Tuning an antibody against a single-strand DNA-binding protein

The starting design is an antibody Fv that sits across the strands and C-terminal end of an Actinopolymorpha single-strand DNA-binding protein. All structures and binding effects here are computed and would need experimental confirmation.

Target sequence: MTDSDAQKPPVSCPAHRNEVTLVGRVSAPATRRELPSGSAVVSLRLVVQRDPKTLPPRSAVVDTIECASWSAECHAEMERWSSGDIVEVVGALRRRFRRGESGPISRYEVEAARARLLVAKEAVSAGRTSA

Starting design: VH: EVQLVESGGGLVKPGGSLRLSCAASGFTLSNDYMSWVRQTPEKRLEWVATILVSFGLIYFPDSVQGRFTISRDNAKNSLYLQMNSLRAEDTAVYYCARYGLSLFKSDNPSWGQGTTVTVSS VL: DIVMTQTPLSLSVTPGQPASISCKSSQSPVYRKGVTYYNWYLQKPGQSPQLLIYLDSKRASGVPDRFSGSGSGTDFTLKISRVEAEDVGVYYCLQWSPTSQTFGGGTKVEIK

The two are predicted to dock like this:
Amino acid sequence: MTDSDAQKPPVSCPAHRNEVTLVGRVSAPATRRELPSGSAVVSLRLVVQRDPKTLPPRSAVVDTIECASWSAECHAEMERWSSGDIVEVVGALRRRFRRGESGPISRYEVEAARARLLVAKEAVSAGRTSA
Amino acid sequence: EVQLVESGGGLVKPGGSLRLSCAASGFTLSNDYMSWVRQTPEKRLEWVATILVSFGLIYFPDSVQGRFTISRDNAKNSLYLQMNSLRAEDTAVYYCARYGLSLFKSDNPSWGQGTTVTVSS
Amino acid sequence: DIVMTQTPLSLSVTPGQPASISCKSSQSPVYRKGVTYYNWYLQKPGQSPQLLIYLDSKRASGVPDRFSGSGSGTDFTLKISRVEAEDVGVYYCLQWSPTSQTFGGGTKVEIK
């Protein structure tokens, strides 16, 4: 029974993919929140400039993107960052739900798997802008 | 396939000028640090200039500050090093280097093949 | 500002034997304020430099595991567990930050 199905070529299905890489400016120092379970989440916002050459008129020039991490390695790194630092975050786009006044509200954030400092704010101040 | 190709080197008298080019292919100039590094005849490596392309931030060592400038042309996917008031000690092979700061990707940083600048009377 | 002292200047190694190259920085690579990194490069004869080690100890893509980097404070070491003929060339250390890049003077590695 159904041996004929076993001879059909399998339909290949590509692996699911959810990977985000951000490079941007830290808006404010990270905040840490501990849950009753003993787990911790570290959160911050990155300001990411849009390409000025492709911006439509009267559009936003930046995106402010929520980032959070549950990883102890990322916690230590992200908690060292200061406002104005330029950083890289690699992770996944996550949808979060929370209770709003009129029902559930969803928000998106990047869950960081890896994080590092690219340019300390002091070095940003020392740099010159290109002509 | 990622490539960096330098050009614009040559023989120039002291006080002269040259413009070096670095053409990138296989990637779009991005958030990586792009640098110019030179190798002297004595085989020493010396940093010359860096640009963090996405932010337009530019850095030079004191030895070339005020004499060299760096710019980009996004349409040609290229970086340029304008060298003015050249001196004999600027004689070197000039490399364009990509310092892939995204250390979480498998891409290696790339160096071009170099272009030779000779400053001589 | 930063001085990188690389030793030895040259190294003659029997094939299959280990090799070790040292760099000492005049400044500690302190986290924060200028955040600094260490890289190691190999320039084979007639080629441009190629990255071996970044972030002090991470191997670049395609680099054999016989290469390893380590460091503590201002002292950084590149080790080759078994030198092969293809490892001949000049090795350079680099201490770098967005505002400064300083190379060591180089170590020429040859086969005996």

Numbering runs sequentially along each chain. Heavy-chain CDR-H3 lies on the target's strands around Val90 and Arg116, while CDR-H2 follows a helix and tail from Ala123 to Ser130. Light-chain CDR-L1 sits beside target Leu117. Each trial mutates the parent, the best design so far.

What do heavy-chain Y59R and light-chain G34H do? They make a poorer predicted binder. Heavy-chain Tyr59 packs against target Ala123 and Gly127 and hydrogen-bonds to the Ala123 backbone, while light-chain Gly34 has no stable contact. The variant cannot be placed reliably, so losing the ring is only a possible cause.

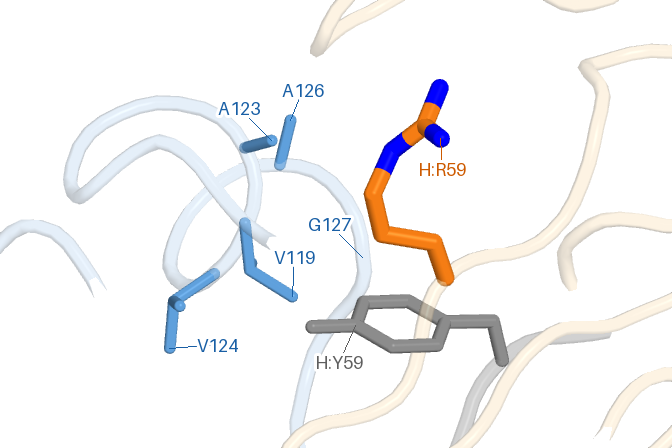
Heavy-chain Y59R near target Ala123 and Gly127, with the old side chain gray, the new one orange and the target's residues blue. Each close-up shows one of several predicted models, with close polar atoms joined by dashes; the description keeps to bonds found in a majority of the models.

How about light-chain Y31A, K33R and V35R? The result is a much better predicted binder and becomes the parent. Light-chain Arg33 forms salt bridges to target Asp85 and Glu122, which Lys33 did not engage, as neighboring Arg32 gives up those bridges and its hydrogen bond to target Ser82. Positions 31 and 35 stop packing on target Leu117, and Arg35 lands near the like-charged target Arg116. Arg33 may suit the acidic pair better, but no mutation is tested alone.

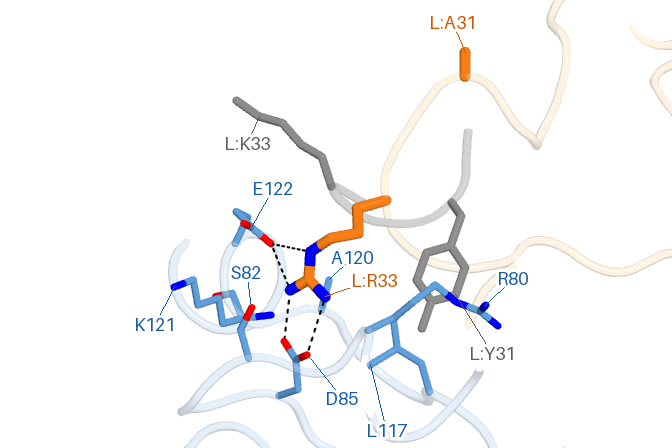
Light-chain K33R and Y31A with target Asp85, Leu117 and Glu122.

Where do heavy-chain L52V and L57W lead? To a much poorer predicted binder. In the parent, heavy-chain Leu52 grazes target Val119 and Leu57 rests on target Val124. Tryptophan may be too bulky there, though no dependable pose emerges to show it.

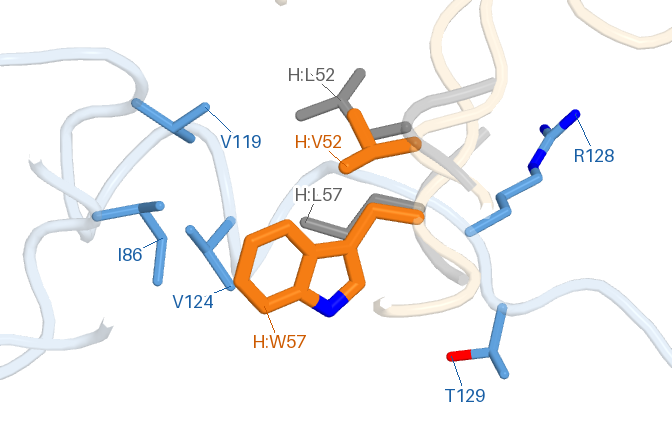
Heavy-chain L57W and L52V near target Val119 and Val124.

What happens with heavy-chain G56E? It is predicted to be tolerated, with no clear gain, and the parent stays. Glycine's backbone hydrogen bond with target Ser130 gives way to one from glutamate, apparently an even trade.

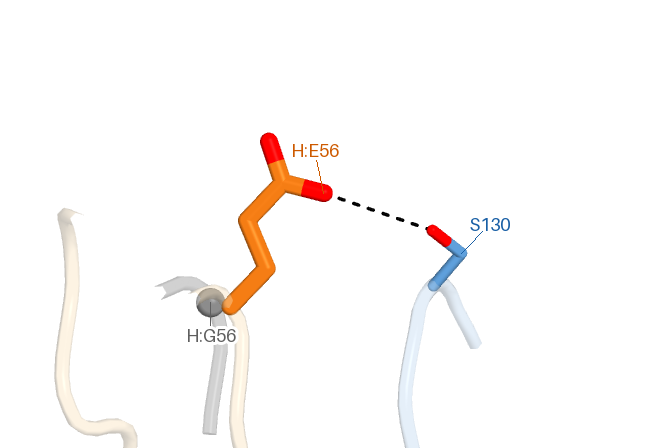
Heavy-chain G56E beside target Ser130.

How do heavy-chain S30R and Y59S fare with light-chain R33S? The set is predicted to be very damaging, and its pose is uncertain. Heavy-chain Ser30 has no stable contact to lose, but the serines replace both the ring on target Gly127 and the charge bridging target Asp85 and Glu122. Either loss could matter.

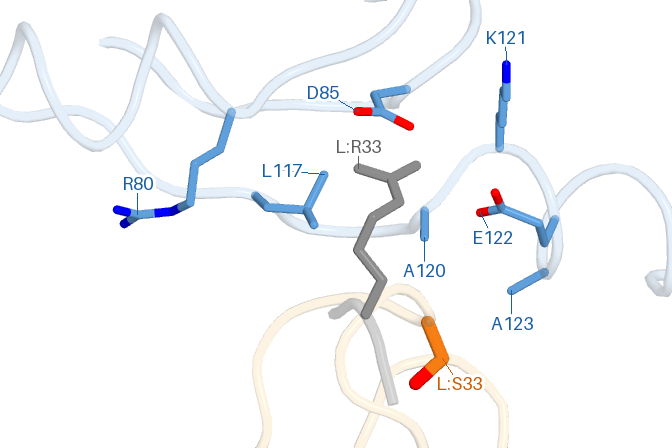
Light-chain R33S, overlaid on the parent's pose, near target Asp85 and Glu122.

What comes of heavy-chain F55G and G56P? This is a far poorer predicted binder, with no reliable placement. Glycine removes the ring covering hydrophobic target Val23 and Ile86. Proline restricts the backbone and lacks an amide hydrogen, which may disturb the pairing with target Ser130.

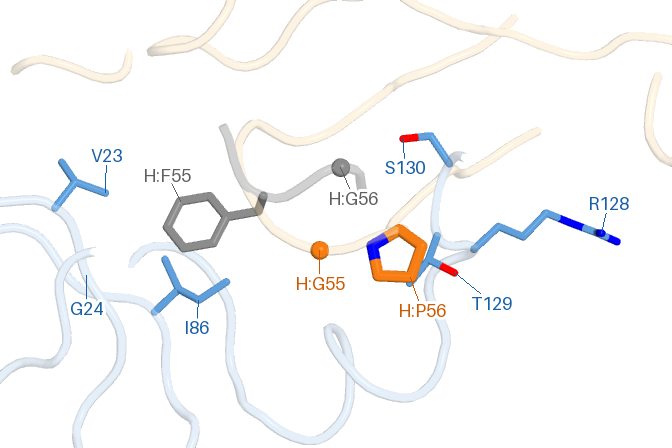
Heavy-chain F55G and G56P, overlaid on the parent's pose, near target Val23, Ile86 and Ser130.

What about heavy-chain L103M and F104M with light-chain G34W? Together they are predicted to be damaging. Heavy-chain Met103 loses leucine's backbone hydrogen bond to target Glu88 and its packing on Leu118. Met104 keeps much of phenylalanine's footprint but leaves target Arg116. Light-chain Trp34 adds packing on target Leu117, Ala120 and Ala123, evidently without making up the difference.

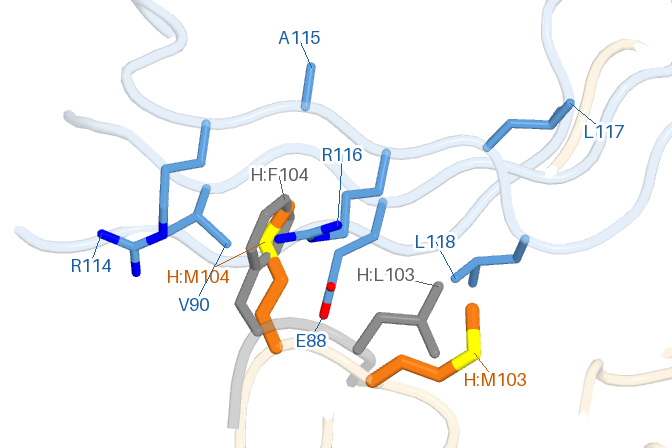
Heavy-chain F104M and L103M with target Glu88, Val90, Arg116 and Leu118.

And heavy-chain F104M alone? It gives a poorer predicted binder. Phenylalanine spans target Glu88, Val90, Arg114, Ala115 and Arg116, whereas methionine reaches only Val90 and Arg114. A broad, flat ring seems to cover these strands better than a flexible chain.

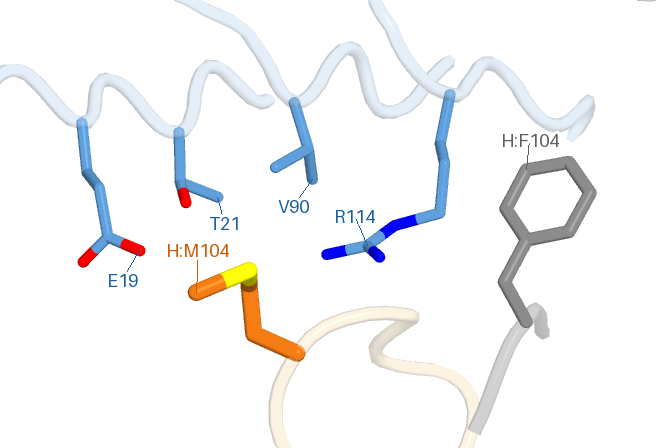
Heavy-chain F104M near target Val90 and Arg114, with the old binder overlaid on the new pose.

What does heavy-chain G56D bring? It is predicted to be advantageous and is carried forward. Where glycine offered only backbone pairing, aspartate packs on target Ser130 and hydrogen-bonds to both its side chain and backbone. Heavy-chain Ile58 also gains packing on target Arg128. Since glutamate made little difference, aspartate's shorter reach probably matters more than charge alone.

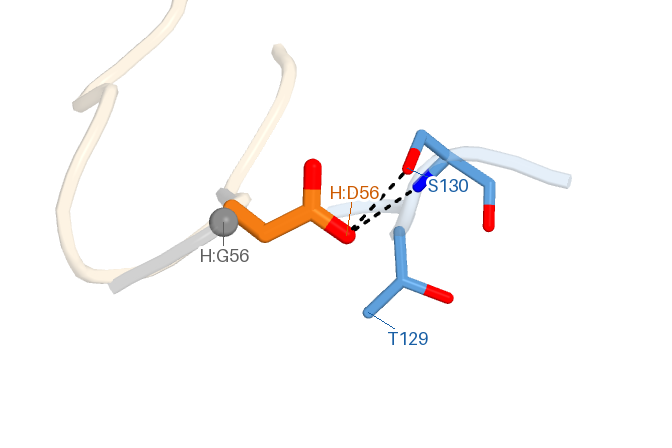
Heavy-chain G56D beside target Thr129 and Ser130.

How do heavy-chain S30N and I58T compare? They yield a better predicted binder, the new parent. Threonine keeps isoleucine's backbone pairing with target Arg128 and trades packing on that residue for a hydrogen bond to its backbone. Heavy-chain Asn30 only brushes target Asp51, and Asp56 loses its bond to the target's Ser130 backbone. A hydroxyl plausibly suits this exposed tail, though the mutations are not separated.

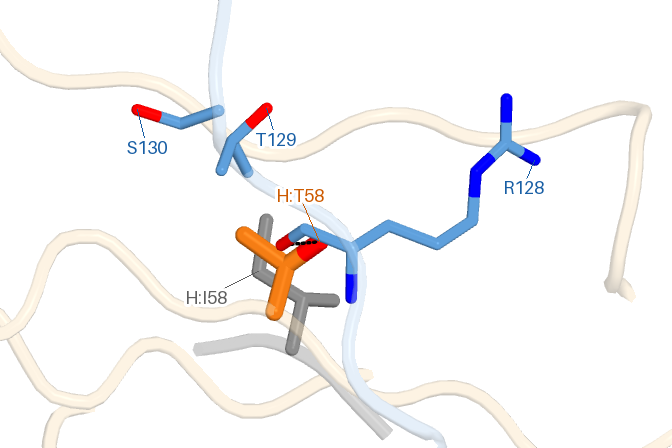
Heavy-chain I58T with target Arg128, Thr129 and Ser130.

What follows from heavy-chain Y99T, L103F and N108P? They are predicted to be severely damaging. The pose shifts: heavy-chain Phe103 lacks leucine's contacts with target Glu88 and Leu118, Phe55 leaves target Val23 and Arg25, and Asp56 releases target Ser130. New contacts form around target Ala120 and Ala123. Heavy-chain positions 99 and 108 have no stable target contact before or after, so any effect they have may come through loop shape.

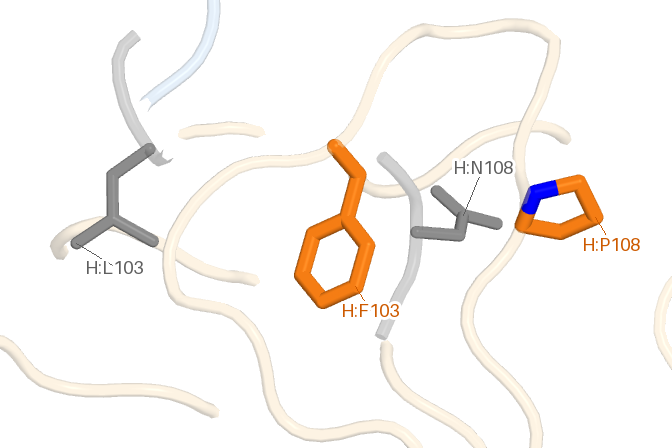
Heavy-chain L103F and N108P, with the old binder overlaid on the new pose and no target residue close enough to draw.

What is the effect of heavy-chain D56G, T58I and L103I? The variant is a much poorer predicted binder. Positions 56 and 58 revert, giving up their side-chain hydrogen bonds to the target's tail. Heavy-chain Ile103 keeps leucine's contacts and adds target Arg116, but Phe104 loses a backbone bond to target Glu88. The reversions probably contribute, although Ile103 may share the cost.

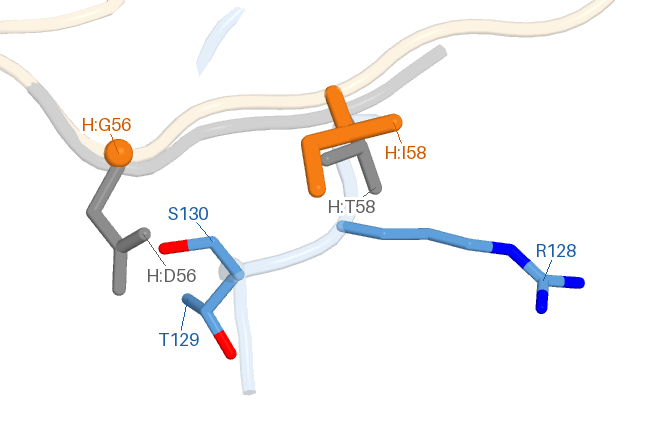
Heavy-chain T58I and D56G beside target Arg128 and Ser130.

Where do heavy-chain Y59T, L101R and F104G take the design? They are predicted to be very damaging, and no pose can be trusted. They remove the rings on the target's helix and strands, and put a charge where leucine met hydrophobic target Val23. Any of these could be responsible.

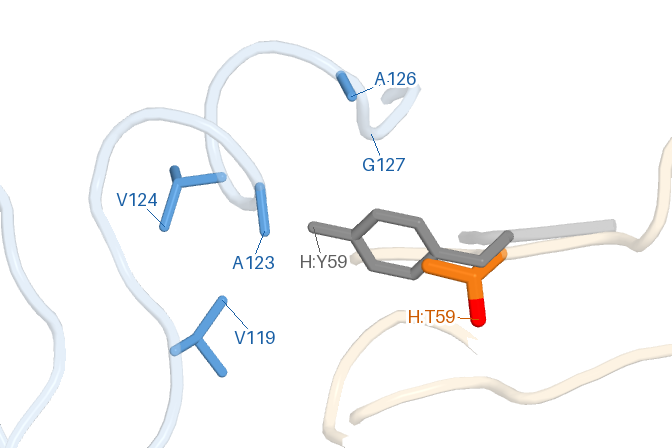
Heavy-chain Y59T, overlaid on the parent's pose, near target Ala123 and Gly127.

How does heavy-chain K105S do? It is predicted to be tolerated, about level with the parent, and is not kept. Serine gives up lysine's salt bridge to target Glu19 but also removes a positive charge near target Arg114. The effects may cancel.

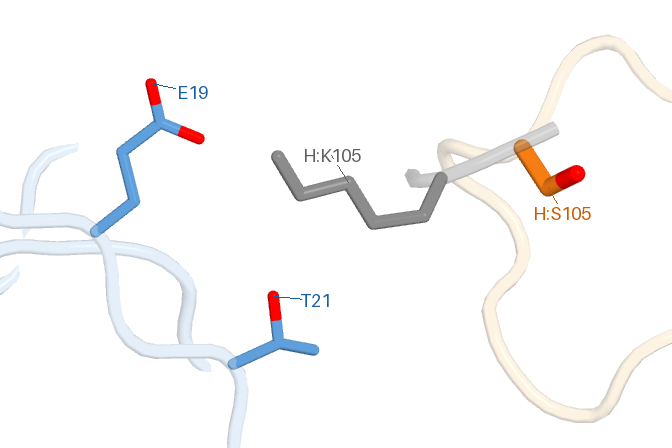
Heavy-chain K105S near target Glu19 and Thr21.

What about heavy-chain Y99T and L103F as a pair? They make a far poorer predicted binder, without a dependable pose. In the parent, Leu103 engages target Glu88 and Leu118 while Tyr99 has no stable target contact. Restoring heavy-chain Asn108 does not rescue this pairing, and the contacts cannot say which mutation is responsible.

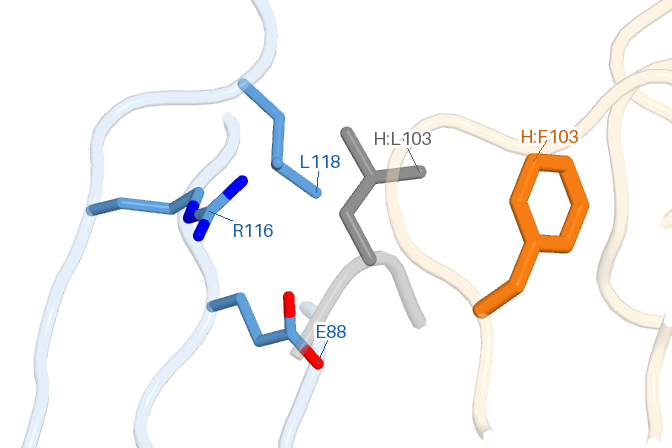
Heavy-chain L103F, overlaid on the parent's pose, near target Glu88, Arg116 and Leu118.

What happens with heavy-chain L52I, L101I and L103F? The combination is predicted to be advantageous and is kept. The isoleucines preserve the light touch on target Val119 and the packing on Val23. Phe103 retains the backbone bond to target Glu88 and packs on Arg116 instead of Leu118, while light-chain Tyr37 leaves Arg116 and Arg33 loses a bond to the target's Arg80 backbone. Phenylalanine can therefore fit here, which suggests Y99T caused the earlier losses, though the isoleucines may help accommodate the ring.

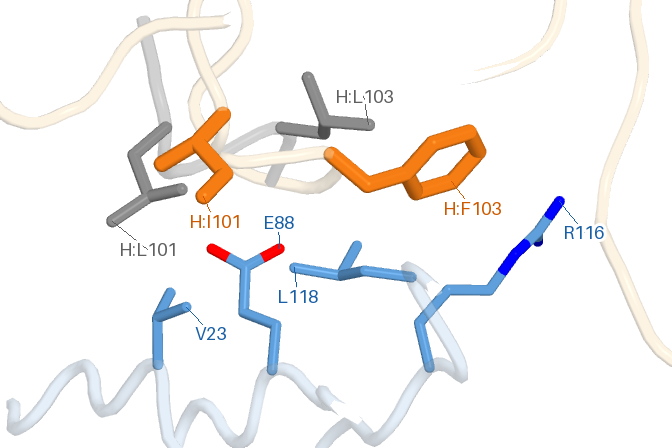
Heavy-chain L103F and L101I with target Val23, Glu88, Arg116 and Leu118.

This is the best design overall, a much better predicted binder than the start, with a confidently modelled interface. It carries heavy-chain S30N, L52I, G56D, I58T, L101I and L103F, plus light-chain Y31A, K33R and V35R.

Final design: VH: EVQLVESGGGLVKPGGSLRLSCAASGFTLNNDYMSWVRQTPEKRLEWVATIIVSFDLTYFPDSVQGRFTISRDNAKNSLYLQMNSLRAEDTAVYYCARYGISFFKSDNPSWGQGTTVTVSS VL: DIVMTQTPLSLSVTPGQPASISCKSSQSPVARRGRTYYNWYLQKPGQSPQLLIYLDSKRASGVPDRFSGSGSGTDFTLKISRVEAEDVGVYYCLQWSPTSQTFGGGTKVEIK

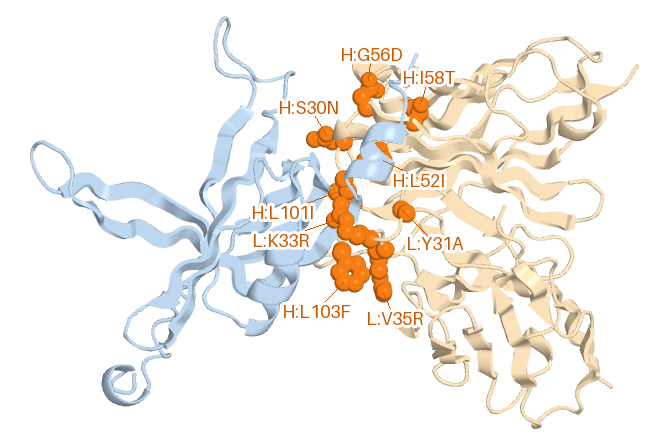
The final complex, target pale blue and binder pale orange, with side chains that differ from the start as orange spheres.

The predictions favor hydrophobic cover on this target's strands: heavy-chain Phe104 over Val90 and Arg114 to Arg116, Phe55 and Ile101 on Val23, and CDR-H3 backbone bonds to Glu88. At the target's helix they favor heavy-chain Tyr59 on Ala123 and light-chain Arg33 bridging Glu122 and nearby Asp85. The tail at Arg128 and Ser130 appears to want short polar side chains, such as heavy-chain Asp56 and Thr58.

They argue against methionine at heavy-chain position 104. Less certainly, since the evidence comes from combined mutations, they discourage removing the heavy-chain rings at 55, 59 and 99, or introducing proline at 56 or tryptophan at 57.